Biochemist: How does an antibody grip a patch made mostly of loops, offering small side chains, exposed backbone, a few hydrophobic spots and some acidic groups? That is the problem posed by our target, a putative decoration protein.

The target sequence is: MAITEVFTHKQPLGNSDPAHTAYGPGELTASTPAMTPLMLDATSGKLTVWDGAHAGAATGILAVTADQNSAELAFYKSGSFRIEDVLWPSAVTDENIKRNAFAGTAISIV

The starting antibody Fv is: VH: EVTLKESGPALVKPTQTLTLTCTFSGFSLTTISDEVGWIRQPPGKALEWLANIYGNDNKKYNPSLKNRLTISKDTSKNQVVLTMTNMDPVDTATYYCARIEIFGFAVWGQGTMVTVSS VL: DIQMTQSPSSLSASVGDRVTITCLASEDIHLRLAWYQQKPGKAPKLLIYAADVLQSGVPSRFSGSGSGTDYTLTISSLQPEDFATYYCQQDKKTPWTFGGGTKVEIK

Predicted complex (target, then binder):
């Protein structure tokens, strides 16, 4: 990479960190805007809104606004996202919970 | 179906403490993602947020009123209680409780009018 | 505190008119904006959240737009039941704050 990282990022050099999308079964209960954190429901295995209860439980970020009629959701499974651009649940105000929401995934909160 | 209803006194004298109860149904206030708030509206004026309580018992207060407000819940009764001390005639307003469904106050009670006067 | 400035404070319009209401935040609220409708003697009703997401059961003639500090509620073809007062509200930073309201009246 000819462009050296400017140099507040924690991302590895050599590979860009583009957002990659995937599709998966969803069970949203209401109209949900793009950039909402998602998690897997432990019983159904389907994507739902991340509840904010556990750091590291978020598994993706909704890529396209969807609703309860959306059988499949488009979501980001990787990428670097600014903390202010993610639409965190209103109950989630702790910065550590936000920054670690996607711990163990290919998503970085910057 | 989610519903909320406010109850409490219609008339309070200056300096007294106001206690309002929000009785709700159709959800449990038991997880961090469950959220109920209180909002008031003086006659003919804009809405003012007072406090929120979360299912994990976290609480947020309007800083301008925080020394006067206490919010609590009783999940076994499906109730949220707001206490406001040292009432003044300027606190005359309709008081609402409302539920947040992720991003906004999605379901409101009908409101209860509280008048503060001698 | 984030101040929310609505304009206009009131407007008169006819059935079928396109109505636009604006809300300015004193700082960037990153799409964390809701719109409410309130009729006299009634509780507010949520219309739009996250700046542009329509609440369930709200007619499609209502729409929201904007980003940063500038947000807009649009009613594409005003109906008789739309004469009400409209409030914006931010949930980016406590205290949650509301705009002063826009009263939409029959011309």
């Amino acid at each position: 990479m000819a462009i050296t990282e400017v140099f507040t990022h924690k991302q590895p050099l050599g590979n860009s960190d583009p957002a990659h999308t995937a599709y998966g079964p969803g069970e949203l209960t209401a109209s949900t805007p793009a950039m909402t954190p998602l998690m897997l429901d432990a019983t159904s295995g389907k994507l739902t809104v991340w509840d904010g209860a556990h750091a590291g439980a978020a598994t993706g970020i909704l890529a396209v606004t969807a609703d309860q009629n959306s059988a499949e959701l488009a979501f980001y499974k990787s990428g670097s996202f600014r903390i202010e651009d993610v639409l965190w649940p209103s109950a989630v105000t702790d910065e550590n919970i936000k920054r670690n929401a996607f711990a163990g995934t290919a998503i970085s909160i910057v | 179906e989610v519903t909320l209803k406010e109850s409490g006194p219609a008339l309070v004298k200056p300096t007294q403490t106001l206690t309002l109860t929000c009785t709700f149904s159709g959800f449990s206030l038991t997880t961090i993602s469950d959220e109920v708030g209180w909002i008031r509206q003086p006659p003919g004026k804009a809405l003012e947020w007072l406090a929120n309580i979360y299912g994990n018992d976290n609480k947020k207060y309007n800083p301008s009123l925080k020394n006067r407000l206490t919010i609590s819940k009783d999940t076994s009764k499906n109730q949220v209680v707001l206490t406001m001390t040292n009432m003044d005639p300027v606190d005359t307003a309709t008081y609402y409780c409302a539920r947040i469904e992720i991003f906004g106050f999605a379901v409101w009670g009908q409101g209860t009018m509280v008048t503060v006067s001698s | 505190d984030i101040q929310m400035t609505q304009s206009p404070s009131s407007l008169s319009a006819s059935v079928g008119d396109r109505v636009t209401i604006t809300c300015l935040a004193s700082e960037d609220i990153h799409l964390r904006l809701a719109w409410y409708q309130q009729k006299p003697g009634k509780a507010p009703k949520l219309l739009i959240y996250a700046a542009d997401v329509l609440q369930s059961g709200v007619p499609s003639r209502f729409s929201g737009s904007g980003s940063g500090t500038d947000y807009t509620l649009t009613i594409s073809s005003l109906q008789p039941e739309d004469f009400a007062t409209y409030y914006c509200q931010q949930d980016k930073k406590t205290p949650w704050t509301f705009g002063g309201g826009t009263k939409v009246e029959i011309k």

Structural biologist: All structures and outcomes here are computed rather than measured, so real binding may differ. HC and LC mark the antibody's heavy and light chains, each numbered sequentially. Initially, HC Phe103 lies against target Pro33 and Leu87, HC Glu35 hydrogen-bonds to target Ser90, and LC Arg32 to the backbone of target Trp88.

Biochemist: Does HC p.Ser33Asp + HC p.Tyr54Glu + LC p.Tyr49Arg do anything to binding at all?

Structural biologist: Yes, it is predicted to weaken it. The original residues touch target Asp51, Ala91 and Ser31, respectively, and the variant has no reliable placement. Putting a carboxylate beside target Asp51 may contribute.

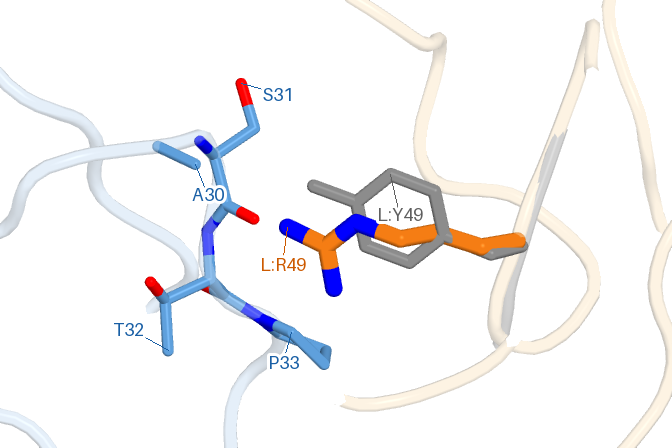
LC p.Tyr49Arg overlaid on the earlier pose, with the old side chain gray, the new one orange, and target Ala30 to Pro33 blue. The close-ups each come from a single predicted structure, whose polar contacts are dashed; a bond that most other predictions lack is treated as absent in the text.

Biochemist: Does HC p.Ser33Asn alone raise, lower or preserve binding?

Structural biologist: It lowers predicted binding. The serine in CDR-H1 rests against target Asp51. With asparagine in this background the pose is uncertain, so contacts offer no explanation.

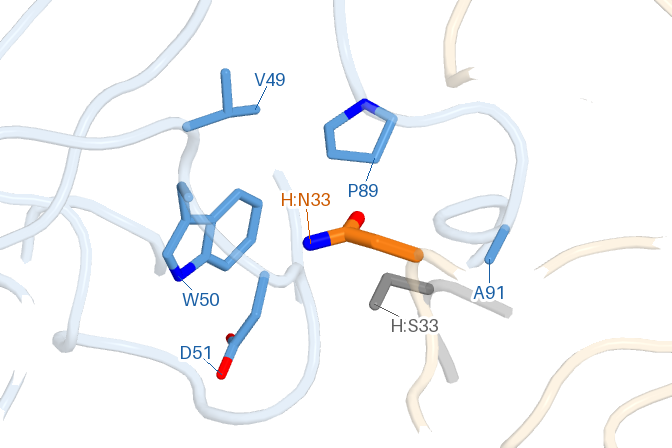
HC p.Ser33Asn near target Trp50, Asp51 and Pro89.

Biochemist: Does HC p.Ile32Trp + HC p.Phe103Tyr + LC p.Arg32Leu sacrifice binding strength?

Structural biologist: Yes, predicted strength falls, and no dependable pose emerges. Tryptophan adds bulk by target Ala53, tyrosine adds a hydroxyl by target Pro33 and Leu87, and leucine cannot reproduce arginine's hydrogen bond to target Trp88. Any could matter.

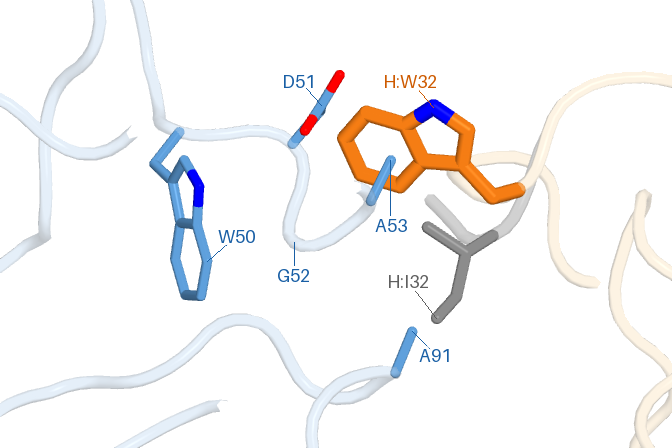
HC p.Ile32Trp overlaid on the earlier pose, near target Gly52 and Ala53.

Biochemist: Does HC p.Ile32Thr + HC p.Glu35Tyr + HC p.Phe103Arg affect binding?

Structural biologist: Yes, it is expected to weaken it. The new contacts are uncertain. Plausibly, losing the carboxylate that bonds to target Ser90 is costly, as is bringing a charge to nonpolar target Pro33 and Leu87.

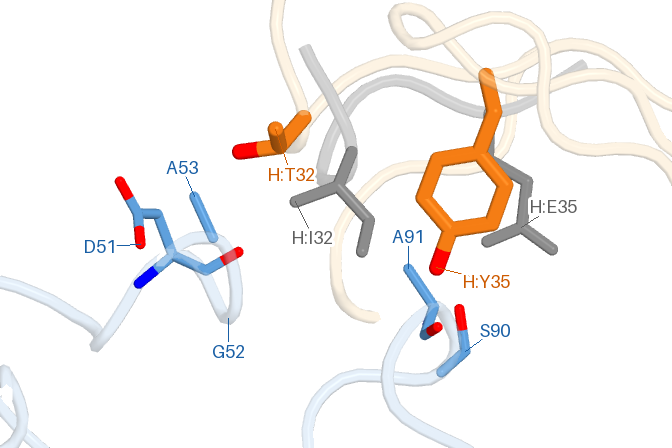
HC p.Ile32Thr + HC p.Glu35Tyr overlaid on the earlier pose, near target Ala53 and Ser90.

Biochemist: Tell me whether HC p.Tyr54His raises, lowers or preserves binding.

Structural biologist: It lowers it in the model. This CDR-H2 tyrosine covers target Ala91. A smaller, more polar ring may cover that methyl group less well, though the variant cannot be placed reliably.

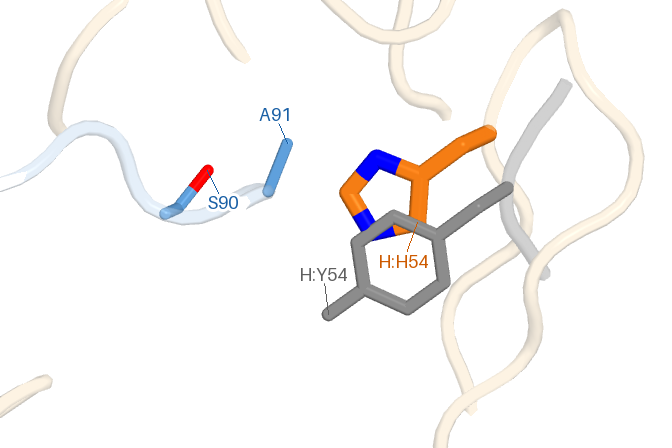
HC p.Tyr54His near target Ser90 and Ala91.

Biochemist: Does HC p.Ile32Leu + HC p.Tyr54Arg + LC p.His30Asp cost binding strength?

Structural biologist: Yes, a loss is predicted. The original residues meet target Ala53, Ala91 and Glu84, respectively. Without a trustworthy pose, I can only suggest that aspartate repels that glutamate, or that the tyrosine ring is missed.

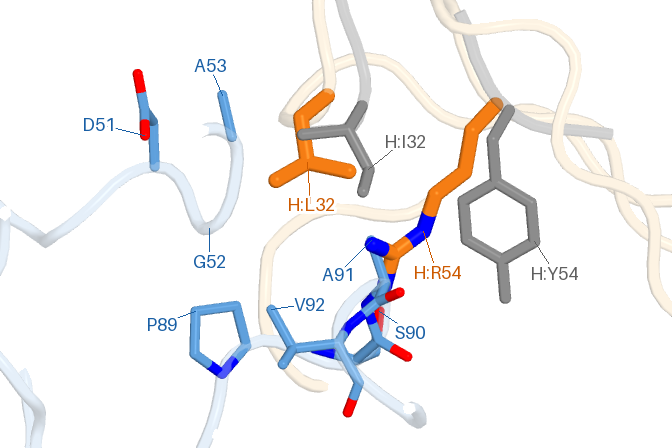
HC p.Ile32Leu + HC p.Tyr54Arg overlaid on the earlier pose, near target Ala53 and Ala91.

Biochemist: Does HC p.Tyr54Arg + LC p.Ala50Gly + LC p.Leu54Phe change binding at all?

Structural biologist: Yes, computed binding weakens. The ring on target Ala91 and the methyl on target Pro33 both go, while a side chain grazing target Ser31 grows. Lost packing is a reasonable guess, but the geometry is unresolved.

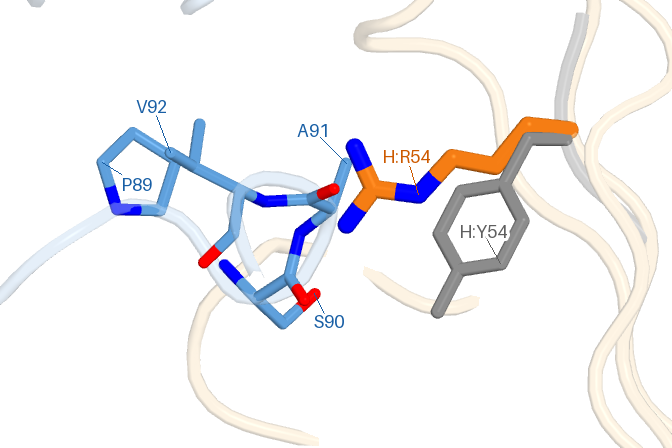
HC p.Tyr54Arg overlaid on the earlier pose, near target Pro89 to Val92.

Biochemist: Is binding raised, lowered or preserved by HC p.Ser33Asn + HC p.Lys60Glu + HC p.Phe103Tyr?

Structural biologist: Lowered, by prediction. The charge beside target Thr93 reverses, and the residues facing target Asp51 and Pro33 grow. No convincing pose emerges to separate these effects.

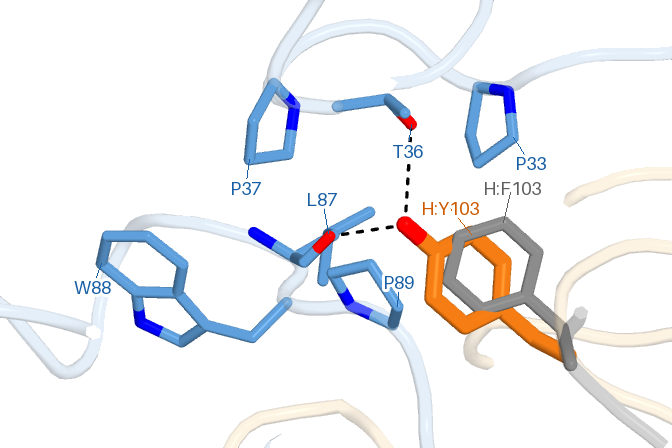
HC p.Phe103Tyr near target Pro33, Thr36 and Leu87.

Biochemist: Does HC p.Ile32Thr + LC p.Tyr49Phe + LC p.Leu54Ile sacrifice strength?

Structural biologist: No, predicted strength improves, and this replaces the start as the best design so far. HC Thr32 keeps the contact with target Ala53, and LC Ile54 still only grazes target Ser31. Framework residue LC Phe49 stays against that serine but loses tyrosine's hydrogen bond to its backbone. These contacts do not explain the gain.

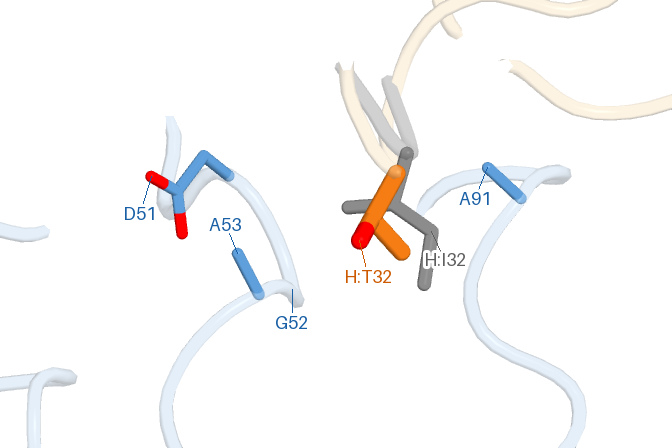
HC p.Ile32Thr near target Asp51, Gly52 and Ala53.

Biochemist: On that background, does LC p.Thr94Phe do anything to binding?

Structural biologist: Yes, it greatly strengthens predicted binding and is carried forward. Threonine at this CDR-L3 position has no steady partner, whereas phenylalanine reaches target Thr93. HC Glu35 also gains packing against target Ser90 and a hydrogen bond to the backbone of target Ala91. The ring probably fills unused space and helps seat that loop.

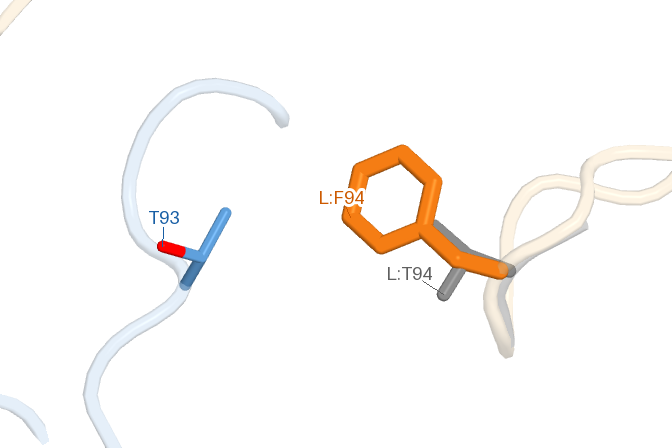
LC p.Thr94Phe beside target Thr93.

Biochemist: Does HC p.Ser33Asn + LC p.Phe49Tyr + LC p.Lys92Arg raise, lower or preserve binding?

Structural biologist: It roughly preserves modelled binding and is not kept. HC Asn33 meets target Asp51 more fully than serine does, LC Tyr49 trades packing on target Ser31 for a bond to its backbone, and LC Arg92, like lysine, hardly reaches target Glu84.

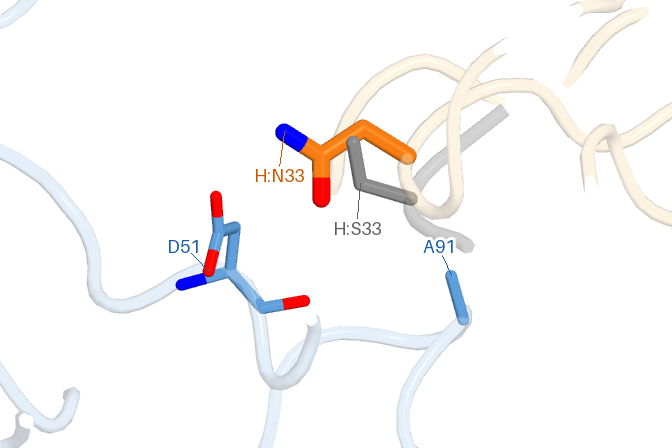
HC p.Ser33Asn near target Asp51 and Ala91.

Biochemist: Does HC p.Thr32Asn + HC p.Tyr54Phe + LC p.Arg32Trp give up binding strength?

Structural biologist: Yes, the predicted loss is large, with no reliable pose. The replaced residues touch target Ala53, Ala91 and Trp88, respectively. Bulky tryptophan may be unable to mimic arginine's bond to the target backbone, but its effect is not isolated.

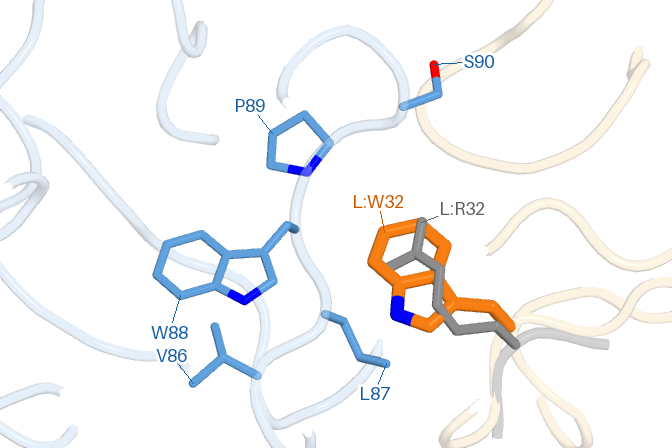
LC p.Arg32Trp near target Leu87, Trp88 and Pro89.

Biochemist: Does HC p.Thr31Lys + HC p.Ser33Asn + LC p.Lys92Arg alter binding?

Structural biologist: Yes, it is predicted to strengthen it, giving a new best design so far. Where serine only brushes the surface, HC Asn33 hydrogen-bonds to the backbone of target Trp50 and Asp51 and touches target Pro89. An amide suits exposed backbone because it both donates and accepts. LC Arg92 now rests on target Glu84, HC Tyr54 bonds to target Ser90, and LC Val53 reaches target Thr65. In exchange, HC Thr32 eases off target Ala53 and HC Glu35 loses its recently gained contacts.

HC Lys31, like the threonine, has no steady partner. Yet the other two substitutions bring no gain alongside HC Thr31 and LC Tyr49, so their surroundings appear to matter.

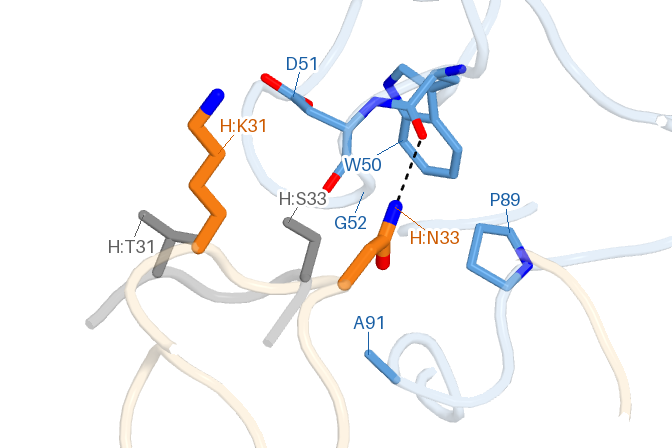
HC p.Ser33Asn + HC p.Thr31Lys with target Trp50, Asp51 and Pro89.

Biochemist: Tell me whether HC p.Phe103Trp raises, lowers or preserves binding.

Structural biologist: It lowers predicted binding sharply. The CDR-H3 phenylalanine nestles among target Pro33, Leu87 and Trp88. Tryptophan keeps the proline but exchanges the other two for target Thr32 and Thr36. The larger ring seems to fit poorly, and added packing by HC Thr32 and HC Ile102 does not compensate.

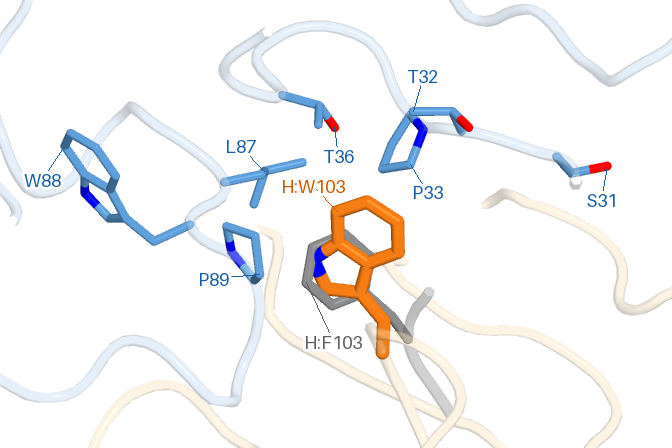
HC p.Phe103Trp near target Thr32, Pro33, Thr36 and Leu87.

Biochemist: Does HC p.Lys60Phe + LC p.Phe49Val + LC p.Phe94Tyr sacrifice strength?

Structural biologist: Yes, a great deal in the model. HC Phe60 gains packing against target Thr93, but LC Tyr94 now only skims it, and LC Val49 loses target Ser31. Hydrogen bonds from HC Asn33 to target Asp51 and HC Glu35 to target Ser90 also disappear. The new ring apparently cannot make up for these losses.

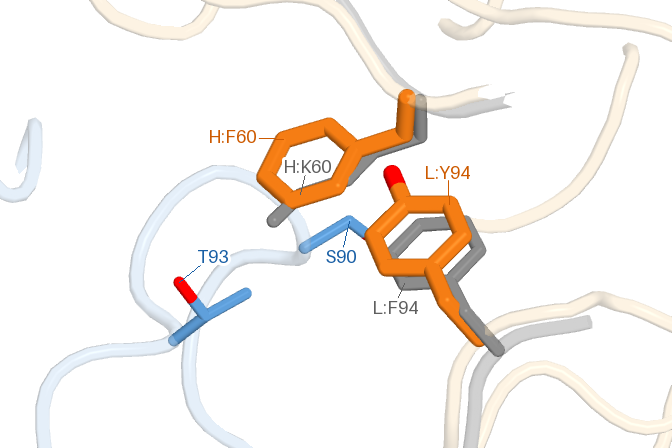
LC p.Phe94Tyr + HC p.Lys60Phe near target Ser90 and Thr93.

Biochemist: Does HC p.Glu101Val do anything to binding at all?

Structural biologist: Not really, it is predicted to be neutral, and glutamate stays. Either side chain just brushes target Ala30, which may be why removing this CDR-H3 charge matters so little.

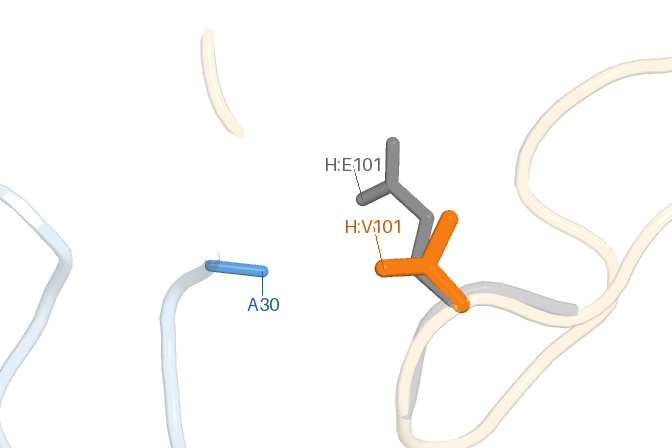
HC p.Glu101Val beside target Ala30.

Biochemist: Does HC p.Thr32Ile + HC p.Phe103Tyr + LC p.Arg92Phe raise, lower or preserve binding?

Structural biologist: It lowers expected binding. HC Ile32 gains packing on target Gly52 and Ala53, and HC Tyr103 bonds to target Thr36 and the backbone of target Leu87, but leaves target Trp88. LC Phe92 still meets target Glu84, without a complementary charge, and HC Asn33 loses its bonds to the target backbone. The new hydrogen bonds may not repay what is lost.

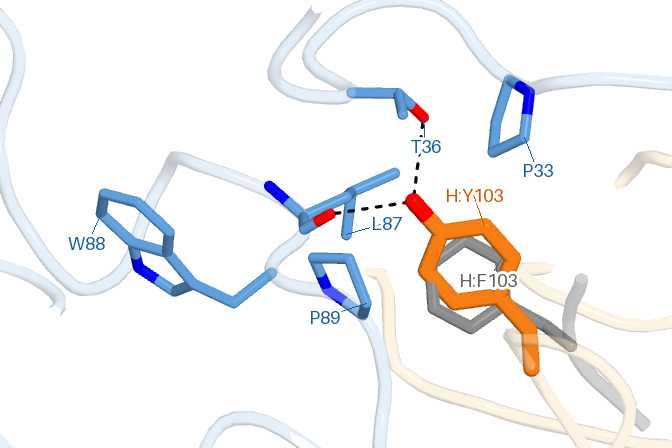
HC p.Phe103Tyr near target Pro33, Thr36, Leu87 and Trp88.

Biochemist: Does HC p.Asn33Met + HC p.Asn58Trp + LC p.His30Lys cost binding strength?

Structural biologist: Yes, predicted strength drops steeply. HC Trp58 reaches target Thr93, where asparagine only grazes target Ala91. LC Lys30 keeps the contact with target Glu84 and forms a salt bridge with target Asp85, but approaches positive target Arg82. HC Met33 touches target Asp51 and Pro89 without the amide's hydrogen bonds, and HC Tyr54 loses target Ser90. Repulsion and lost polar contacts could both contribute.

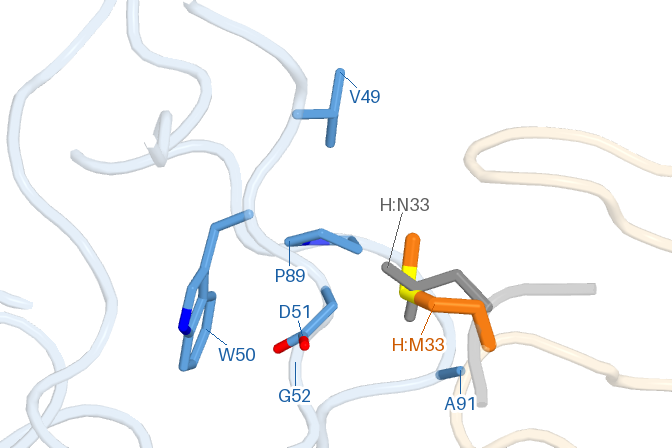
HC p.Asn33Met near target Trp50, Asp51 and Pro89.

Biochemist: Which design is best overall?

Structural biologist: The one carrying HC p.Thr31Lys + HC p.Ile32Thr + HC p.Ser33Asn + LC p.Tyr49Phe + LC p.Leu54Ile + LC p.Lys92Arg + LC p.Thr94Phe. It is predicted to bind far better than the start, with a confidently modelled interface.

Its sequence is: VH: EVTLKESGPALVKPTQTLTLTCTFSGFSLTKTNDEVGWIRQPPGKALEWLANIYGNDNKKYNPSLKNRLTISKDTSKNQVVLTMTNMDPVDTATYYCARIEIFGFAVWGQGTMVTVSS VL: DIQMTQSPSSLSASVGDRVTITCLASEDIHLRLAWYQQKPGKAPKLLIFAADVIQSGVPSRFSGSGSGTDYTLTISSLQPEDFATYYCQQDRKFPWTFGGGTKVEIK

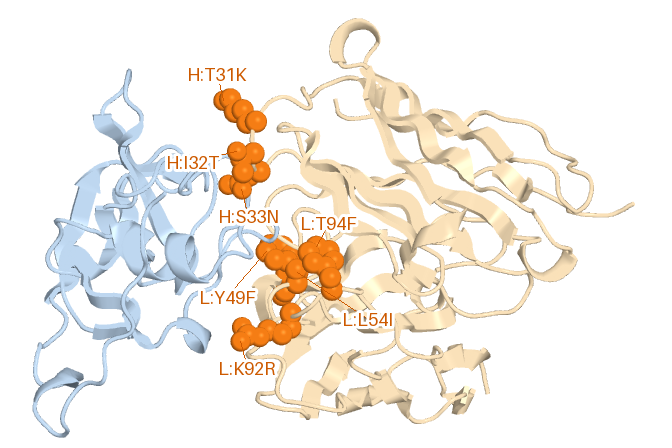
The whole final complex, with the target pale blue, the antibody pale orange, and side chains that differ from the start as orange spheres.

Biochemist: What does this target want from a binder?

Structural biologist: The predictions favor well-fitted rings: phenylalanine at HC 103 against target Pro33, Leu87 and Trp88, phenylalanine at LC 94 against target Thr93, and tyrosine at HC 54 against target Ser90 and Ala91. Single substitutions support each.

Around them, on evidence from combined substitutions, they favor polar partners: HC Glu35 for target Ser90, LC Arg32 for the backbone of target Trp88, and HC Asn33 for the backbone of target Trp50 and Asp51, though that asparagine depends on its background. LC His30 and LC Arg92 sit against target Glu84, and LC Phe49 covers target Ser31.

They disfavor enlarging HC Phe103, replacing HC Tyr54, and combinations that add new contacts at the expense of the hydrogen bonds to the target's loops.